The target is histidine triad nucleotide-binding protein 1 from Caenorhabditis elegans.

Target sequence: MSEVDKAHLAAINKDVQANDTLFGKIIRKEIPAKIIFEDDEALAFHDVSPQAPIHFLVIPKRRIDMLENAVDSDAALIGKLMVTASKVAKQLGMANGYRVVVNNGKDGAQSVFHLHLHVLGGRQLQWPPG

Starting antibody Fv, with heavy (H:) and light (L:) chains each numbered sequentially: VH: EVQLVESGGGLVKPGGSLRLSCAASGFTFSNYYMHWVRQTPEKRLEWVATIDDKIDITYFPDSVKGRFTISRDNAKNSLYLQMNSLRAEDTAVYYCARSDSEDYKYINYHMDVWGQGTTVTVSS VL: DIVMTQTPLSLSVTPGQPASISCKSSQRLDLGNGINYLNWYLQKPGQSPQLLIYYASNRFSGVPDRFSGSGSGTDFTLKISRVEAEDVGVYYCMQDNYFPFTFGGGTKVEIK

Co-folded model of the target and the binder:
């Protein structure tokens, strides 16, 4: 099966499984996650494929599929996610700094269509990104 | 020596309550997820409850949800299971068990140390 | 709930001979990351369960190398290359890929 065929099947599966992402399953406690923070609006948990010594995700419980599709009424929730990232980073002792990344679309390497902030740290991060 | 020691089992009538305790020693308790697993008279193993290491996130199967409560006291190295509205099918040996929470790369609950168990019998 | 089916229900084994235990799950036990969330436990007579294998094939610390786990997806196998008297007991598989965590029904291993 070609990479083009795999991409087509992924798009079809995404449409059939609308709002049934891995993150949706984690929020509903259908599959395990190493949860760091949870309240009524947001969830933070460790990434299962860490790209840094500390790598966690912050997600809204209400699904926003992509950053590009956020609307003005989402501003408070998205701000809450950024503040949550800061609070969790402090809780985890990331005193020397970290990077927050939001992947959007194909060129941004987004593969889960539920908005998530990557928080990466615990080592010197390089410039430029990418 | 790593140890888990359960206590609080006994005979109770249907509808009754019991509180089980698990005393932990020989390891950093706050770095471990803790679990209760029961073994029925037919020797089936059934997961009963899980609590995370630091922020008291809890998980239960539908069979006990709403009747059982899991808690921990990291200062006392202790795990608890409060069992309410007990039924005959809750009769079992109850084990506490730990799983390592420090491996962020893999989400896992393989239980590497188990206690010796405490027996709960629910009978009229 | 994920159903875990073990076969056989019991084994009588001549000492020194191999044994093989099958565990089949009603759904895949991987998350697409190459890790199979399948564990094996042994409960010796009069004892609590002890961990033998995690992630389908990793031996836990102190477990003899005559124990090996294999398999992926929905089909898993525990093998004992040469059964010894101390290996007598009930073997359980367990999945921790989905809540609720579920165990197989057990396989009793005896020496004949």
């Amino acid at each position: 099966m070609s990479e083009v065929d795999k991409a087509h099947l992924a798009a079809i599966n995404k449409d059939v499984q609308a709002n049934d992402t891995l993150f949706g399953k984690i929020i509903r406690k259908e599959i395990p996650a190493k949860i760091i923070f949870e309240d009524d609006e947001a969830l933070a948990f460790h990434d299962v494929s860490p790209q840094a010594p500390i790598h966690f995700l912050v997600i809204p419980k209400r699904r926003i599929d992509m950053l590009e599709n956020a609307v003005d009424s989402d501003a408070a929730l998205i701000g809450k996610l950024m503040v949550t990232a800061s609070k969790v980073a402090k809780q985890l002792g990331m005193a020397n700094g970290y990077r927050v990344v939001v992947n959007n679309g194909k060129d941004g390497a987004q593969s889960v269509f539920h908005l998530h902030l990557h928080v990466l740290g615990g080592r010197q991060l390089q410039w430029p990104p990418g | 020596e790593v140890q888990l020691v359960e206590s609080g089992g006994g005979l109770v009538k249907p509808g009754g309550s019991l509180r089980l305790s698990c005393a932990a020693s020989g390891f950093t308790f706050s770095n471990y997820y803790m679990h209760w697993v029961r073994q029925t008279p037919e020797k089936r193993l059934e997961w009963v409850a899980t609590i995370d290491d630091k922020i008291d996130i809890t998980y239960f199967p539908d069979s006990v949800k709403g009747r059982f409560t899991i808690s921990r006291d990291n200062a006392k190295n202790s795990l608890y299971l409060q069992m309410n509205s007990l039924r005959a099918e809750d009769t079992a040996v109850y084990y506490c068990a730990r799983s390592d929470s420090e491996d962020y790369k893999y989400i896992n609950y393989h239980m590497d140390v188990w206690g010796q168990g405490t027996t709960v019998t629910v009978s009229s | 709930d994920i159903v875990m089916t073990q076969t056989p229900l019991s084994l009588s084994v001549t000492p020194g001979q191999p044994a093989s235990i099958s565990c089949k799950s009603s759904q895949r036990l991987d998350l697409g990351n190459g890790i199979n969330y399948l564990n094996w436990y042994l409960q010796k007579p009069g004892q609590s369960p002890q961990l033998l294998i995690y992630y389908a094939s990793n031996r836990f610390s102190g477990v003899p190398d005559r124990f090996s786990g294999s398999g992926s997806g929905t089909d898993f196998t525990l093998k004992i290359s040469r059964v010894e008297a101390e290996d007598v007991g009930v073997y359980y598989c367990m999945q921790d890929n989905y809540f609720p965590f579920t165990f197989g029904g057990g396989t009793k291993v005896e020496i004949k």

All structures and binding effects here come from computation, not from experiment.

What happens when H:K54Y, H:K105T, H:Y106K and H:I107L are made together?

Prediction: The mutant is expected to be a slightly stronger binder than the start, and it becomes the template for further changes. In CDR-H2, H:K54 has no stable partner, whereas H:Y54 lies against target I36 and Q91 and hydrogen-bonds to the latter. In CDR-H3, H:L107 keeps target P32, A33 and V48 and adds K34, position 105 stays on target P50, and 106 remains peripheral. The added packing may help, but no single change can be credited.

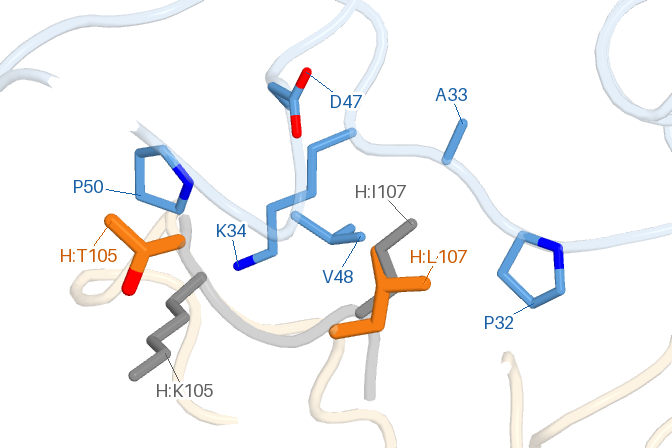
H:I107L and H:K105T near target P32, A33, K34, V48 and P50, with old side chains gray, new ones orange and target residues blue. Here and below, any dashes link polar atoms that lie close in one sampled model; only those that persist from model to model count as bonds in the text.

What does L:N97V do in CDR-L3?

Prediction: An about equally strong binder is expected, so the template stays. Both side chains only graze target I31 and P32, and valine also brushes E30. A new contact between L:L31 and target I31 brings no evident benefit.

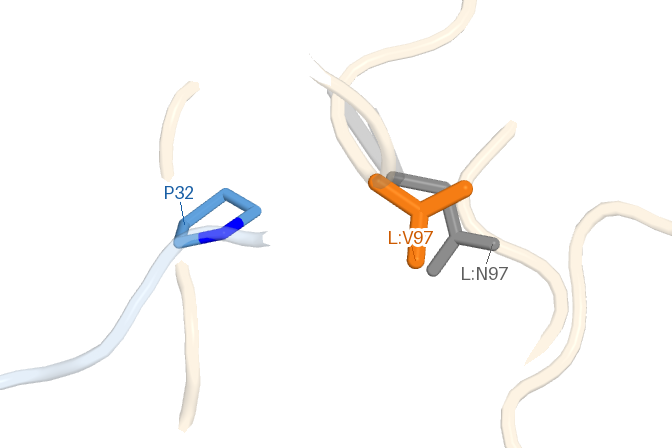
L:N97V beside target P32.

What if L:N97V comes with H:Y104P, H:Y109L and L:Y98R?

Prediction: This combination is expected to be a stronger binder and is the new template. H:P104 still meets target H46 but lacks the tyrosine's hydrogen bond to the target P53 backbone. H:L109 keeps target P32, and L:R98 keeps target I31 while approaching the like-charged K25. L:V97 remains marginal, and L:L31 again reaches target I31. These contacts do not explain the gain.

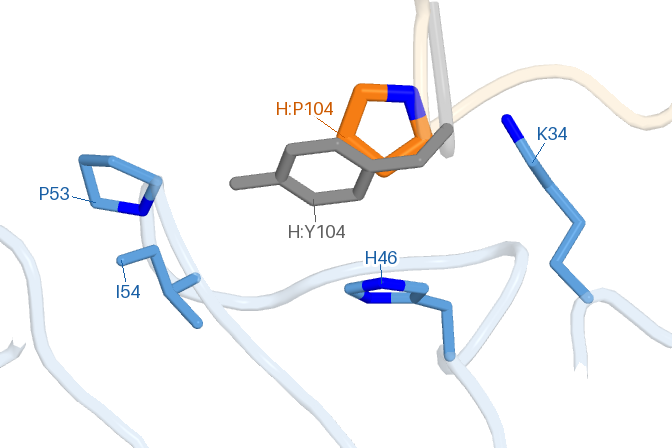
H:Y104P near target K34, H46 and P53.

How does a mutant with H:I55L, H:I57E, H:P104D and L:R98I fare?

Prediction: It is expected to be a far weaker binder and is dropped. Position 55 loses target F37, H:E57 gives up isoleucine's packing against target K29 and I35, and H:D104 scarcely reaches target H46. L:I98 stays on target I31, but the antibody shifts and H:Y54 leaves target I36 and Q91 for I35 and F37. Carboxylates are costly to strip of water, so they may be poor substitutes for the nonpolar residues at 57 and 104.

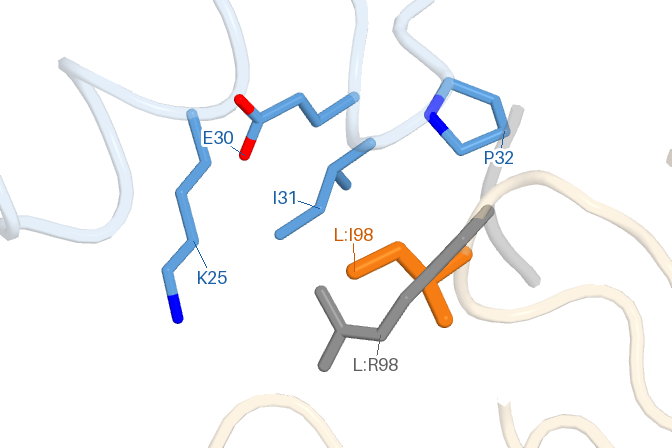
L:R98I near target K25, E30, I31 and P32.

Does L:D96T alter binding?

Prediction: Neither a stronger nor a weaker binder is expected, and the template is kept. Either residue at this CDR-L3 position only skims target P32. Elsewhere, H:Y33 gains a hydrogen bond to the target A33 backbone, while H:S101 and H:D103 lose backbone hydrogen bonds to target K34.

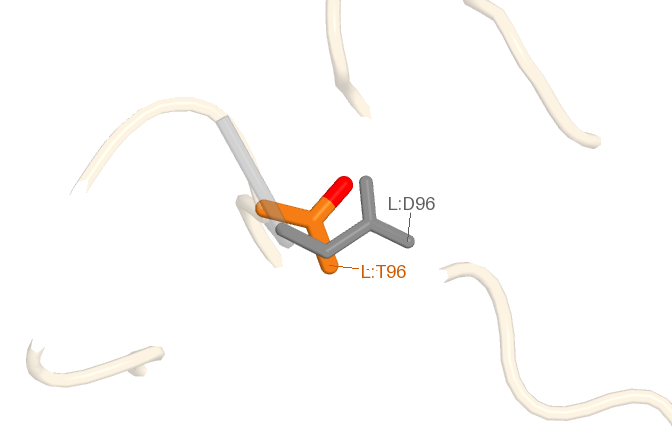
L:D96T, with no target residue near enough to draw.

What follows from H:S101T, H:T105Y, H:L107Y and L:V97L?

Prediction: The result is expected to be a weaker binder, so the template stands. H:Y105 adds hydrogen bonds to target H46 and the H55 backbone, and H:Y107 bonds to the target A33 backbone. H:T101 keeps its backbone bond to target K34, and L:L97 stays peripheral. However, H:D103 loses target K34 and L:L31 loses target I31. The bulky tyrosines may disturb the surrounding fit by more than their bonds repay.

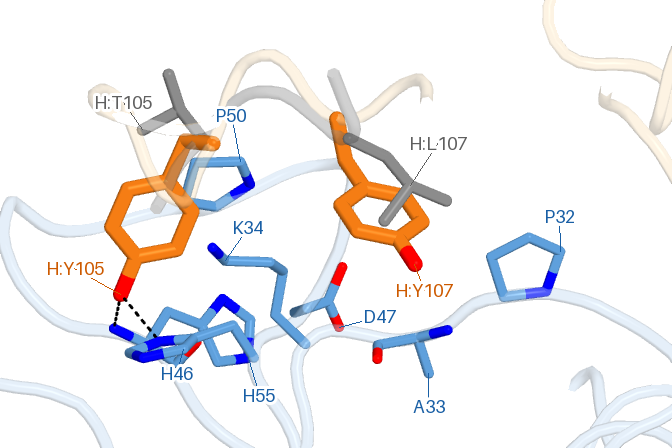
H:T105Y and H:L107Y among target P32, A33, K34, H46, P50 and H55.

How do H:Y54K, H:L107I, H:L109F and L:R98K act together?

Prediction: They are expected to make a weaker binder and are not kept. H:K54 loses the tyrosine's contacts with target I36 and Q91. H:I107 adds target V48, H:F109 stays on target P32, and L:K98 behaves much like arginine. H:I55 also moves from target F37 to I35, and CDR-H3 loses backbone bonds to target K34. Undoing the earlier changes at 54 and 107 may contribute, as may restoring a ring at 109.

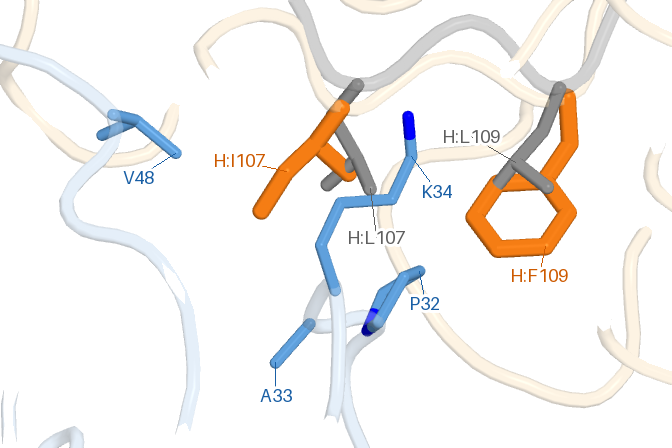
H:L107I and H:L109F near target P32, A33, K34 and V48.

What is the effect of H:D103E in CDR-H3?

Prediction: A slightly stronger binder is expected, and this mutant becomes the template. Glutamate keeps the charge on a longer side chain but finds no lasting target contact. Positions 103 and 101 lose their backbone bonds to target K34, while H:T105 settles against target H46. A small adjustment of the loop may be responsible, though the contacts leave this uncertain.

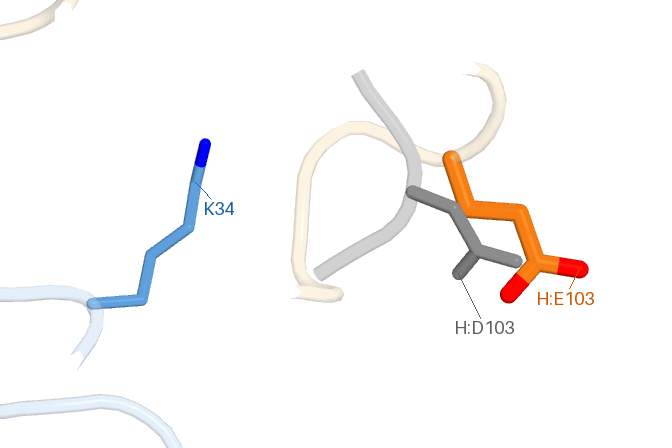
H:D103E beside target K34.

What does L:D96T do with H:E103 in place?

Prediction: The mutant is expected to bind about as strongly as the template, which is retained. Position 96 still hardly reaches target P32. H:I57 gains contact with target K29 and H:S101 hydrogen-bonds to target K34, without a clear net effect.

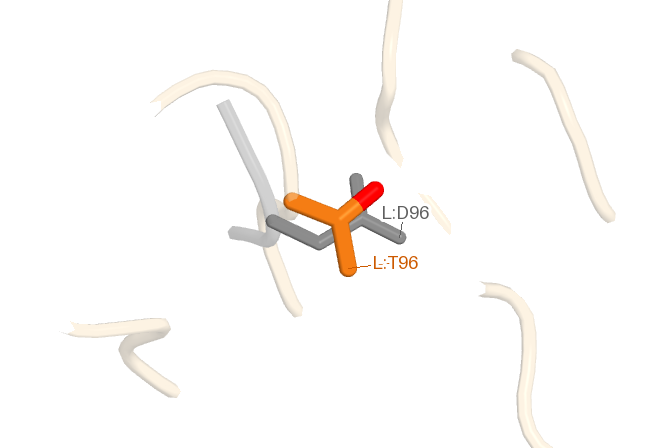
L:D96T, with no target residue within drawing range.

What about H:D52Y with L:L31I, L:R98A and L:F99L?

Prediction: This is expected to be a binder of similar strength and is not carried forward. H:Y52 meets target I35 more fully and bonds to the A33 backbone, while L:I31 moves from target I31 to V48. L:A98 sheds both the charge near target K25 and the packing against I31. L:L99 preserves the backbone bond to target E30 and covers K29 through P32. H:D53 loses its salt bridge to target K34, and H:Y54 its bond to target Q91, so gains and losses may cancel.

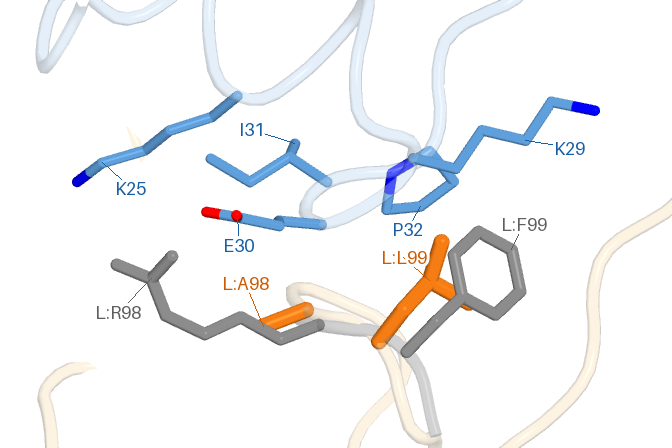
L:F99L and L:R98A near target K25, K29, E30, I31 and P32.

How does H:T105Q compare with the template?

Prediction: It is expected to be a comparable binder, so threonine stays. Both side chains rest against target H46, which suggests that either neutral polar residue suits this spot. H:Y33 also picks up target K34.

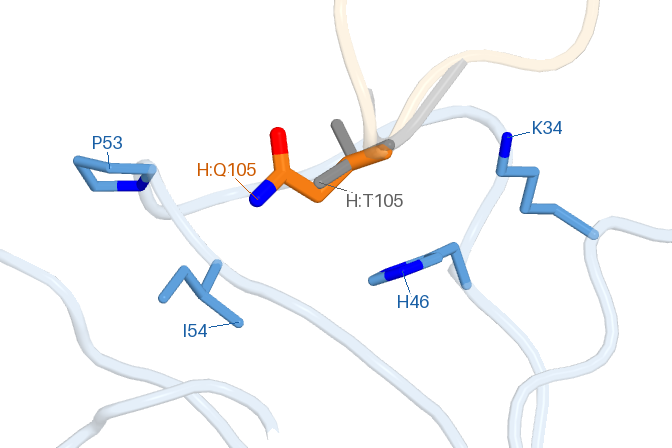
H:T105Q near target K34, H46 and P53.

What comes of H:Y54R, H:P104Y, L:V97G and L:R98Y?

Prediction: Expected binding strength is about the same, and the template is unchanged. H:R54 loses target I36 and Q91, whereas H:Y104 gains target H46. L:G97 remains at the fringe, and L:Y98 holds target I31 without a charge near K25. Either these effects offset each other or the H:Y54 contacts matter less than they appear to.

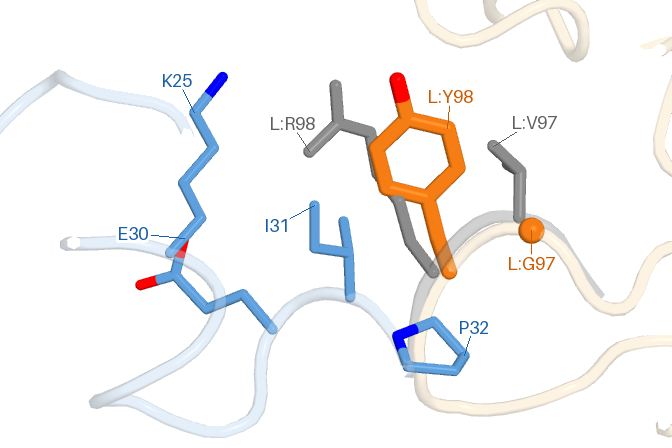
L:R98Y and L:V97G near target K25, E30, I31 and P32.

What happens with H:I57K, H:P104D, L:R98K and L:F99Y?

Prediction: A far weaker binder is expected, and the mutant is set aside. In the template, H:I57 lies against target I35, and L:F99 covers target I31 and P32 while bonding to the E30 backbone. The mutant cannot be placed reliably, so its contacts are unknown. It shares H:P104D and a charge at H:57 with the earlier large loss, making both suspect without separating them.

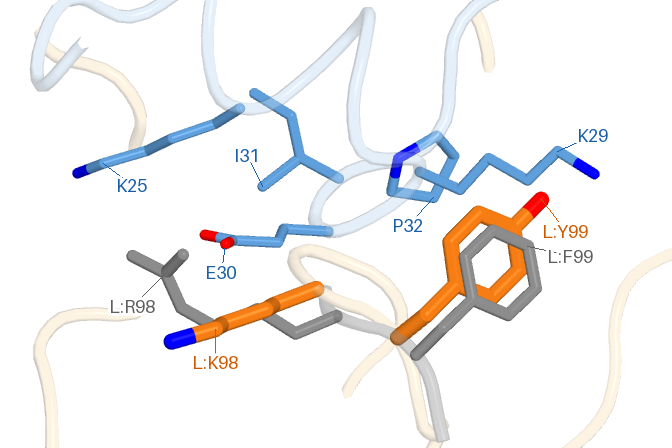
L:F99Y and L:R98K with target K25, K29, E30, I31 and P32.

What does L:R98Y do alone?

Prediction: It is expected to give an about equally strong binder, so arginine stays. Tyrosine keeps target I31 and removes the like-charge pairing with K25. H:Y33 bonds to the target A33 backbone and L:L31 reaches target L22, but H:Y54 loses target Q91. The result hints that the earlier gain involving L:Y98R owes more to H:Y104P or H:Y109L.

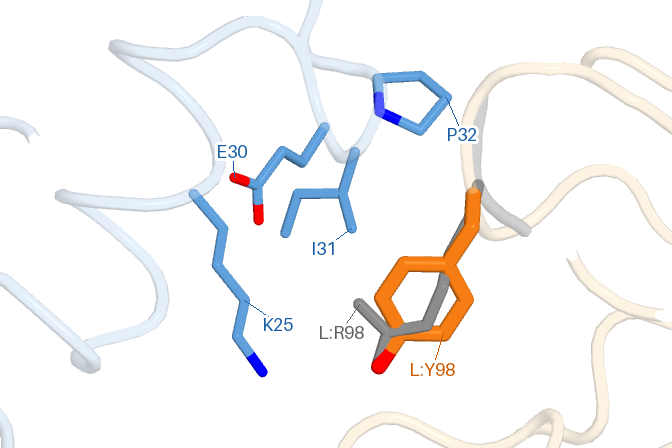
L:R98Y near target K25, E30, I31 and P32.

The best design overall carries H:K54Y, H:D103E, H:Y104P, H:K105T, H:Y106K, H:I107L, H:Y109L, L:N97V and L:Y98R. It is expected to be a far stronger binder than the start, with moderate confidence in its modelled interface.

Final sequence: VH: EVQLVESGGGLVKPGGSLRLSCAASGFTFSNYYMHWVRQTPEKRLEWVATIDDYIDITYFPDSVKGRFTISRDNAKNSLYLQMNSLRAEDTAVYYCARSDSEEPTKLNLHMDVWGQGTTVTVSS VL: DIVMTQTPLSLSVTPGQPASISCKSSQRLDLGNGINYLNWYLQKPGQSPQLLIYYASNRFSGVPDRFSGSGSGTDFTLKISRVEAEDVGVYYCMQDVRFPFTFGGGTKVEIK

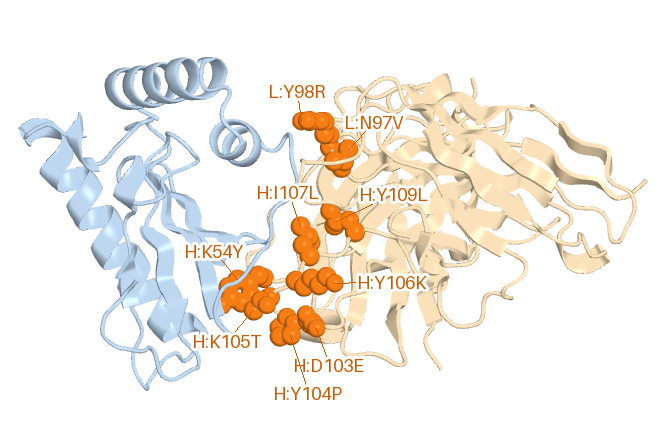
The final complex, with the target pale blue, the binder pale orange and side chains that differ from the start as orange spheres.

The predictions favor nonpolar cover over the target stretch from I31 to F37. H:L107, H:L109 and L:F101 gather around target P32, and L:L31 meets target I31. L:F99 spans both and bonds to the target E30 backbone, a role leucine can also fill in a combined mutant. In CDR-H2, H:I57, H:I55 and H:Y59 lie against target I35, F37 and K29, respectively.

Around this core, the favored design pairs acidic H:D53 with target K34 and sets H:Y54 against target I36 and Q91, although mutants lacking these contacts can match it. Threonine or glutamine at H:105 suits target H46, while L:96, L:97 and L:98 tolerate the single changes tried.

The predictions disfavor a charge of either sign at H:57 together with aspartate at H:104, and, less severely, the combinations that put aromatic rings at H:105 and H:107 or at H:109. These warnings all come from grouped changes, but they suggest preserving the nonpolar fit ahead of adding hydrogen bonds.